Binder mutations against the spore coat protein

Target, spore coat protein: MLQPLTAKELEYIADSLSNEELLMKQCACMSTSAGNQALGQTASRFLLGHQQHYQTLLNCLQQHQGLAPSSPQS

Starting binder: NPPSETAILLGFYIAQIIGIVLIKLLMLLVKDLNGDYDDEVKKFKKELKKYSKEHKDSEVVQKAISEAEELIAFYEKVQAEQQ

Modelled complex:
Amino acid sequence: MLQPLTAKELEYIADSLSNEELLMKQCACMSTSAGNQALGQTASRFLLGHQQHYQTLLNCLQQHQGLAPSSPQS
Amino acid sequence: NPPSETAILLGFYIAQIIGIVLIKLLMLLVKDLNGDYDDEVKKFKKELKKYSKEHKDSEVVQKAISEAEELIAFYEKVQAEQQ
């Protein structure tokens, strides 16, 4: 049985989702803007990591609040 | 006892602060590989050491630090090649 999230925890999740979304957007932009192959590959790797963090945060929110986000397709 | 939800979420938050600064460094390097970002890198290294000590048990923070160190190493390699 899951416990409800506190107001502080919900704020952390909301802020973290916003941050991960920003980071994904910036990484995607950098991966296409970098002329240096190593920088582009680094940006792409960071993008994947932030996508995983975003999903982890959504899963946490869904498990505790019963929210059904617009699911990204696997 | 498993870590509290608050402690886990704080780890994610700190990792994201690291990520935001890391992305700022990435943006600078994309725009100008020949630029001198030594002050930015030195400041970032200091923050990474602080977060590593404060969150030594957080796997997500330690992973973020490792990724930041990879980009810093790339910058330092580029700086060495400009000599």

Nothing here was measured; every structure and every effect on binding is a computed prediction.

1. With Q16K and L29V introduced, the predicted affinity of the binder for the target fell. Binder Gln16 had hydrogen-bonded to target Ser16, Asn19 and Glu20, while Leu29, also on binder helix 1, had packed against target Leu39. The mutant could not be placed reliably, so its contacts were unknown. Lysine cannot both donate and accept hydrogen bonds as an amide does, which may have contributed. The starting binder remained the working design.

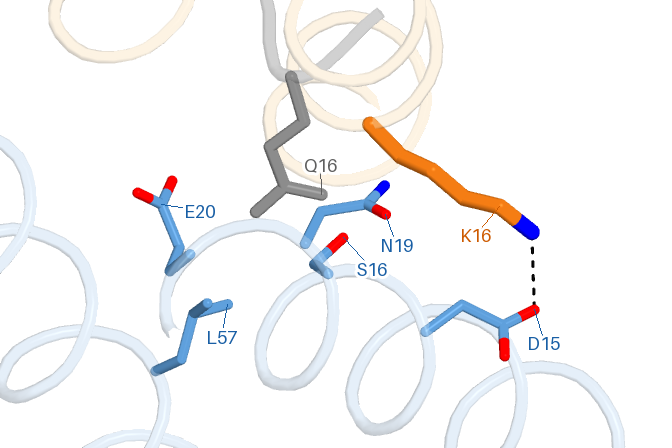
Q16K beside target Ser16, Asn19 and Glu20, with the old side chain gray, the new one orange and target residues blue. The close-ups each come from a single predicted structure, whose polar contacts are dashed; the discussion ignores those that don't recur across predictions.

2. V60E and F74K rendered the binder, in the model, less potent at binding than the working design. On binder helix 3, Val60 had rested against target His53, and Phe74 against target Ala38 and Leu39. No dependable complex emerged for the mutant, but placing charges at two sites of nonpolar packing was a plausible cause of the loss.

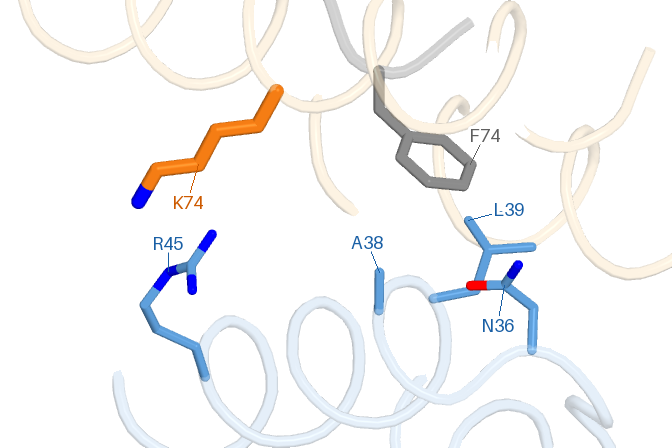
F74K, overlaid on the earlier design's pose, near target Asn36, Ala38 and Leu39.

3. E5L and E67D: predicted binding improved greatly over the working design. On binder helix 1, Glu5 had hydrogen-bonded to target His64, whereas Leu5 packed against both that residue and target Glu9. On helix 3, the shorter Asp67 kept its contact with target Phe46, which binder Leu71 now also reached. Removing a negative charge near target Glu9 may have helped, as may making room around Phe46, but the two effects could not be separated. This mutant became the working design.

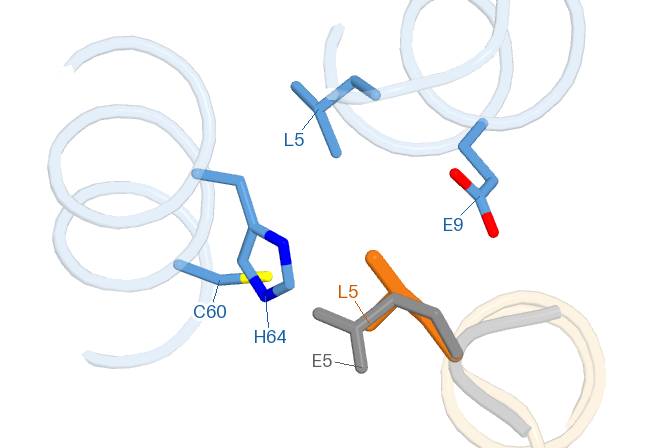
E5L among target Leu5, Glu9, Cys60 and His64.

4. With L22V and F74R introduced, the computed affinity fell sharply. Binder Leu22 had packed against target Phe46, and binder Phe74 against target Leu39; neither replacement held a lasting contact. Binder Leu26, Leu33 and Val60 each lost a contact too. A shorter side chain and a charged one together appeared to cover this nonpolar surface poorly.

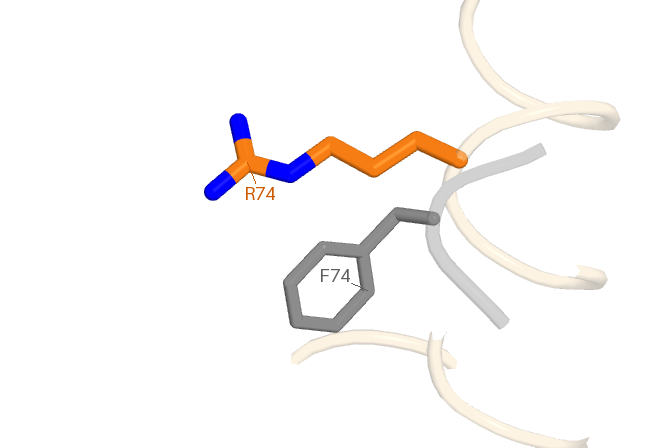
F74R, with the old binder overlaid on the new pose and no target residue near enough to draw.

5. F12Q and V30I made the binder less potent in predicted binding. Binder Phe12, on helix 1, had spanned target His53, Thr56 and Leu57, but glutamine reached only Leu57. Farther along that helix, Ile30 retained target Met30, Ala34 and Leu39 while losing Ser33. Either the loss of a broad aromatic face or the added bulk at position 30 could have been responsible.

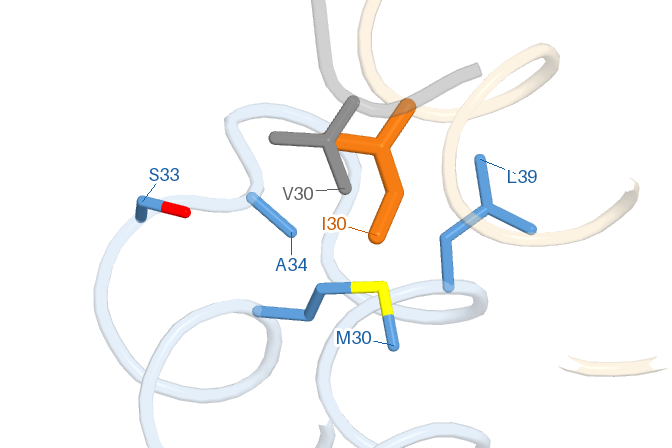
V30I beside target Met30, Ser33, Ala34 and Leu39.

6. T6W and I23N: modelled binding improved over the working design. Binder Thr6 had hydrogen-bonded to target Glu9 and touched Tyr12; the larger Trp6 lay across target Lys8, Glu9 and Tyr12. Binder Ile23 had packed against target Gln26 and Cys27, whereas Asn23 hydrogen-bonded to Gln26 and touched Met30. Helix 1 thus gained wider packing at one site and a polar partner at another, and either might explain the gain. Both mutations were carried forward.

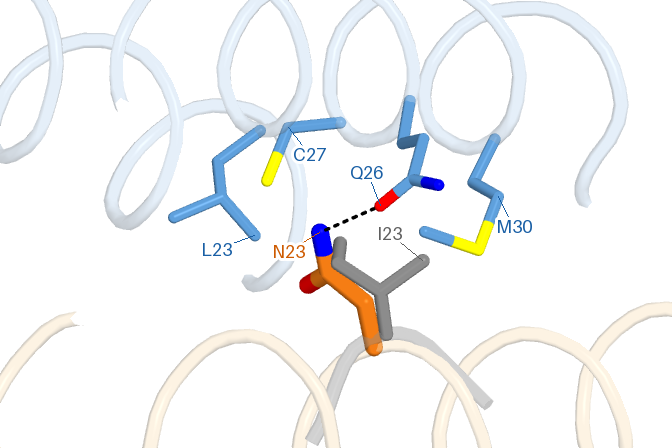
I23N among target Leu23, Gln26, Cys27 and Met30.

7. With L22A and L26R introduced into helix 1, the predicted affinity dropped steeply. Binder Ala22 still touched target Phe46. Binder Leu26 had sat among target Met30, Leu39 and Ala43, and arginine exchanged the Leu39 contact for one with Phe46. Burying a charge among these nonpolar groups was probably costly, although its effect was not isolated.

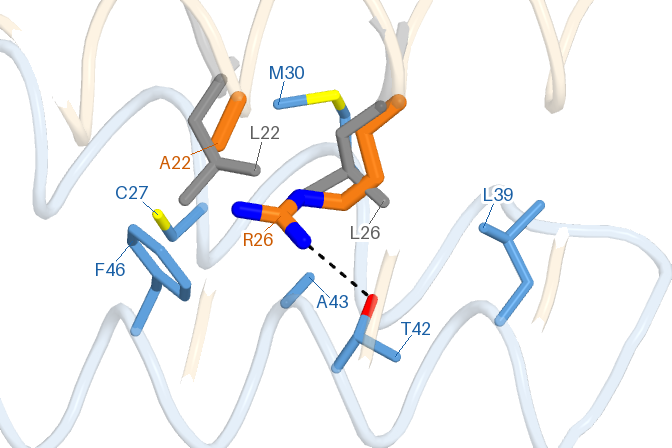
L26R and L22A near target Met30, Leu39, Ala43 and Phe46.

8. W6N and Y13K left the binder about as potent as the working design in predicted binding. Binder Asn6 only grazed target Glu9, giving up the broad packing of tryptophan. Binder Tyr13 had made no stable contact, but Lys13 packed against target Tyr12 and formed a salt bridge with Asp15. The two helix 1 changes may have offset each other, or both may have mattered little. Neither was kept.

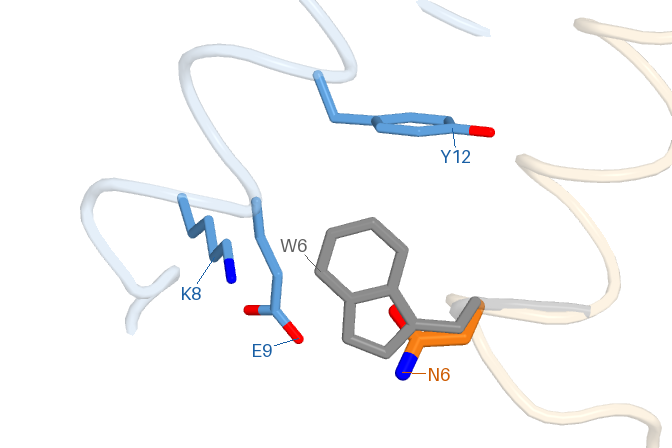
W6N beside target Lys8, Glu9 and Tyr12.

9. L26V and D67M: computed binding deteriorated versus the working design. Binder Val26 touched target Met30 and Phe46 but no longer reached Leu39 or Ala43, while binder Met67 met Phe46 as aspartate had. Valine is shorter than leucine and less suited to a helix, which could account for the decline, though a cost from methionine was not excluded.

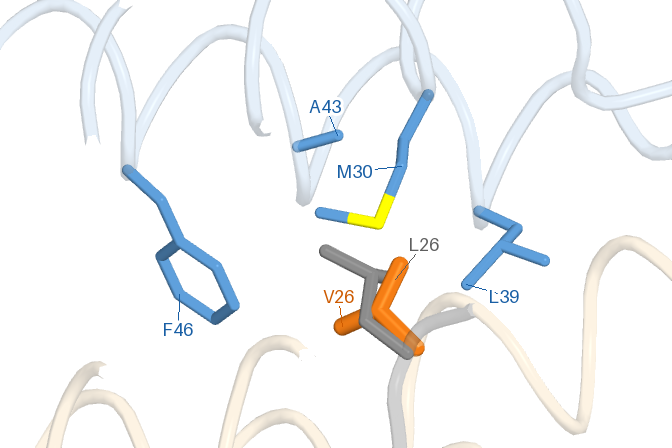
L26V among target Met30, Leu39, Ala43 and Phe46.

10. With L33I and L71H introduced, the expected affinity fell markedly. Leu33, in a binder loop, had packed against target Asn36, and isoleucine lost that contact. Leu71, on binder helix 3, had only brushed target Leu39 and Thr42, whereas His71 lay against Phe46. Several helix 1 contacts also shifted, suggesting that the mutations altered how the binder sat on the target.

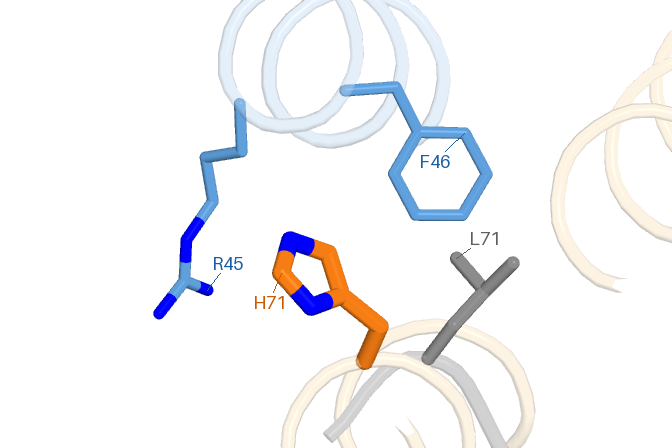
L71H near target Arg45 and Phe46, with the old binder overlaid on the new pose.

11. L9W and F12N rendered the binder far less potent in modelled binding. Binder Trp9 kept the contact of leucine with target Ile13 and added Glu9, but binder Leu5 and Trp6 both lost their packing on Glu9. Binder Asn12 scarcely reached target Leu57 and left His53 and Thr56 altogether. The bulky indole may have displaced its neighbors, while the small amide probably could not replace a phenyl ring.

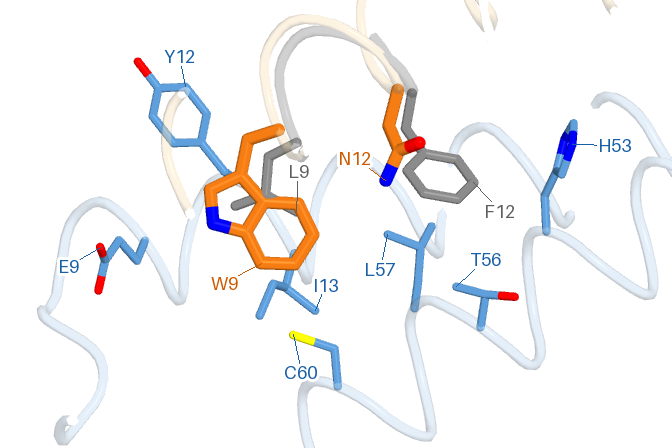
L9W and F12N near target Glu9, Ile13, His53, Thr56 and Leu57.

12. V30L and L71Y: predicted binding deteriorated severely. Binder Leu30 held target Met30 and Ala34 but lost Ser33 and Leu39, and binder Tyr71 made no persistent contact in place of the light touch of leucine. The binder loop also lost its contact with target Asn36. Position 30 may suit a compact side chain, and position 71 may support the binder's own fold, but the contacts alone did not explain so large a loss.

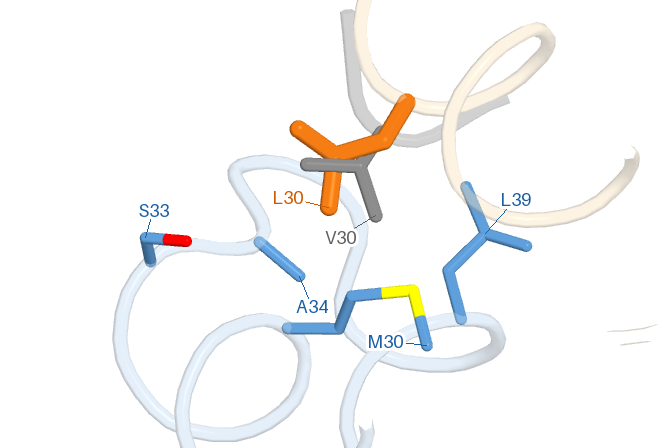
V30L beside target Met30, Ser33, Ala34 and Leu39.

13. With W6I and L71H introduced, the computed affinity fell sharply. Binder Ile6 preserved the contacts of tryptophan with target Lys8, Glu9 and Tyr12. Binder His71 again moved onto target Phe46, and binder Gln16 and Asn23 again lost packing on target Leu23 and Met30, respectively. The resemblance to mutant 10 pointed toward the shared L71H, although it was never tested alone.

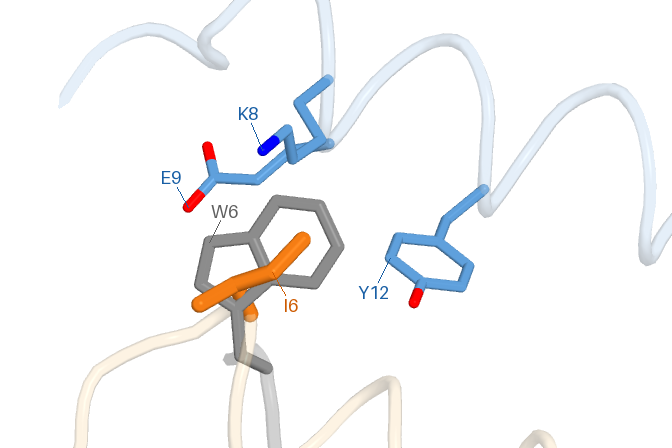
W6I beside target Lys8, Glu9 and Tyr12.

14. L5Y and Q16H made the binder, by prediction, less potent at binding. Binder Tyr5 packed against target Cys60 and His64 instead of Glu9. Binder His16 maintained hydrogen bonds to target Asn19 and Glu20 but lacked the one that glutamine had made to the backbone of Ser16. A rigid ring may satisfy this polar cluster less fully than a flexible amide, though the shift at position 5 could also have mattered.

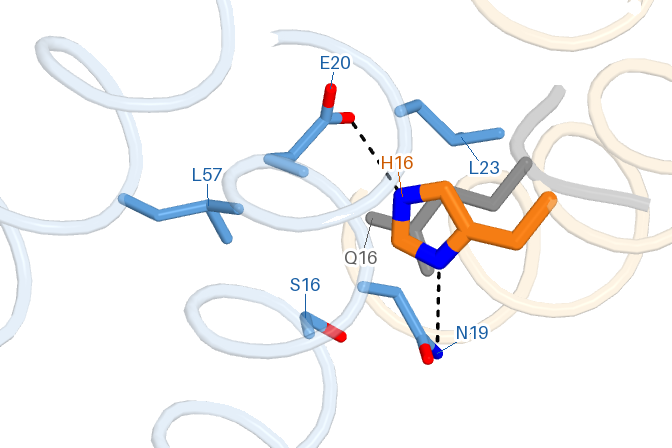
Q16H among target Ser16, Asn19, Glu20 and Leu23.

15. L5P and I20L: modelled binding weakened relative to the working design. Binder Pro5 made only glancing contact with target Glu9, where leucine had packed. Binder Leu20 met target Leu23 more fully than isoleucine had. Any benefit there was perhaps outweighed by the lost packing at position 5, or by the constraint proline places on the backbone near the start of helix 1.

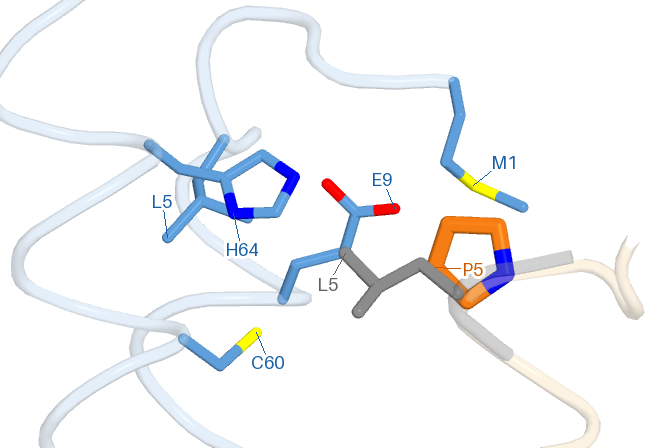
L5P near target Leu5, Glu9, Cys60 and His64.

16. With W6V and L29F introduced, the predicted affinity held roughly steady. Binder Val6 touched target Glu9 but lost Lys8 and Tyr12, and binder Phe29 packed against target Leu39 as leucine had. Together with mutant 8, this suggested that the wide reach of tryptophan was dispensable, and position 29 appeared to accept a larger nonpolar group. The working design was unchanged.

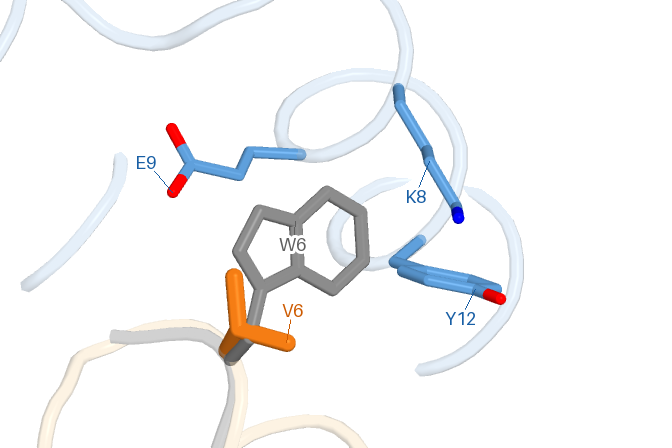
W6V beside target Lys8, Glu9 and Tyr12.

17. Y13K and L22A left the binder about equally potent in computed binding. Binder Lys13 again gained packing on target Tyr12 and a salt bridge to Asp15, while binder Ala22 retained only a faint contact with target Phe46. Unless lysine was masking a substantial cost, the tolerance of alanine here implicated L26R as the main liability in mutant 7. Neither mutation was retained.

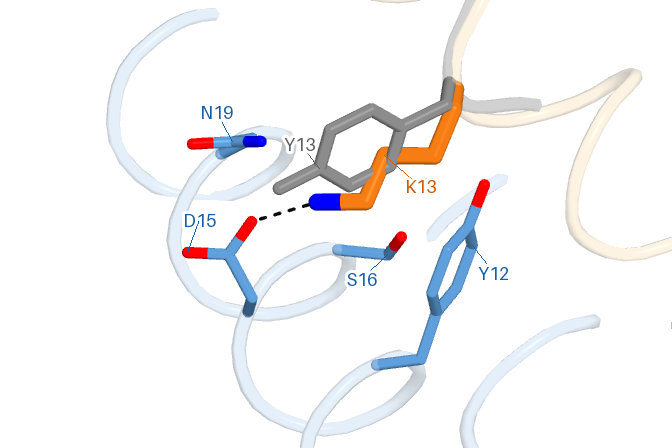
Y13K near target Tyr12, Asp15, Ser16 and Asn19.

18. N23S and F74W: predicted binding declined versus the working design. Binder Ser23 kept the hydrogen bond to target Gln26 but lost the packing on Met30. Binder Trp74 added target Asn36 and Ala38 to the Leu39 contact, while binder Leu33 lost Asn36. Serine may have been too small, or tryptophan may have crowded the binder loop.

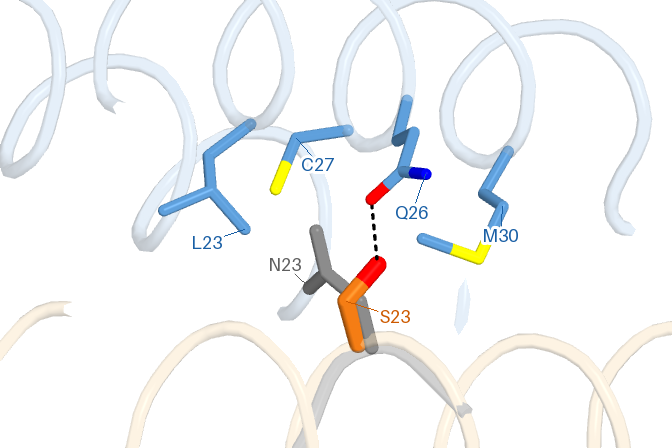
N23S among target Leu23, Gln26, Cys27 and Met30.

19. With Q16L and M27Y introduced, the modelled affinity fell. Binder Leu16 still lay against target Asn19 and Glu20 but could form none of the side-chain hydrogen bonds of glutamine. Binder Tyr27 packed against target Met30, as methionine had. Covering polar target groups without supplying partners for them was the likelier cause of the loss.

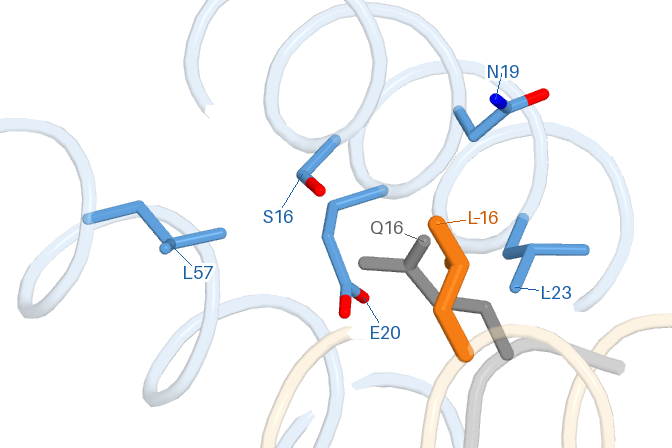
Q16L among target Ser16, Asn19, Glu20 and Leu23.

The best design overall was mutant 6, which carried E5L, T6W, I23N and E67D. It was predicted to bind far better than the starting binder, and its interface was modelled with confidence.

Final binder: NPPSLWAILLGFYIAQIIGIVLNKLLMLLVKDLNGDYDDEVKKFKKELKKYSKEHKDSEVVQKAISDAEELIAFYEKVQAEQQ

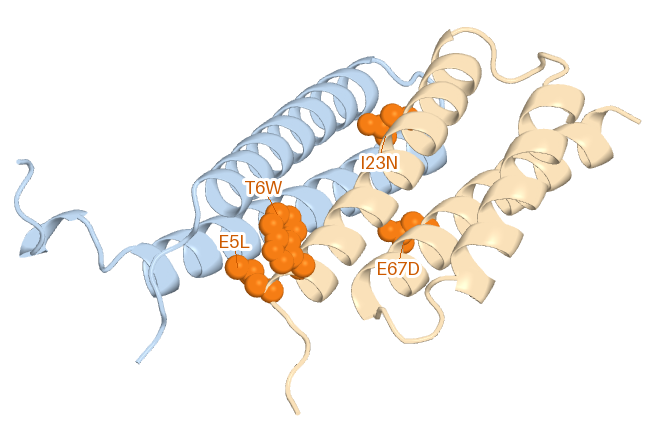
The final complex, with the target pale blue, the binder pale orange and side chains that differ from the start as orange spheres.

The predictions favored a binder whose first helix matched polar side chains to polar sites and nonpolar ones to hydrophobic sites. Because mutations came in pairs, the preference at any single position remained an inference. Among the polar contacts, binder Gln16 bonded to target Ser16, Asn19 and Glu20, and every mutant replacing it fared worse. Binder Asn23 combined a hydrogen bond to target Gln26 with packing on Met30.

The favored nonpolar contacts were binder Leu5 against target Glu9 and the ring of binder Phe12 against target His53, Thr56 and Leu57. The patch around target Met30 and Leu39 was best served by binder Leu26, a compact Val30 and, from helix 3, Phe74. Binder Leu71 appeared worth preserving despite its slight contact, and Asp67 accompanied the largest gain. Binder positions 6, 13, 22 and 29 accepted some substitutions with little net change.

The predictions disfavored charges at binder positions 26 and 74, polar amides at 12, larger side chains at 30 and polar rings at 71. An added contact, even a salt bridge, did not ensure better predicted binding when packing was surrendered elsewhere.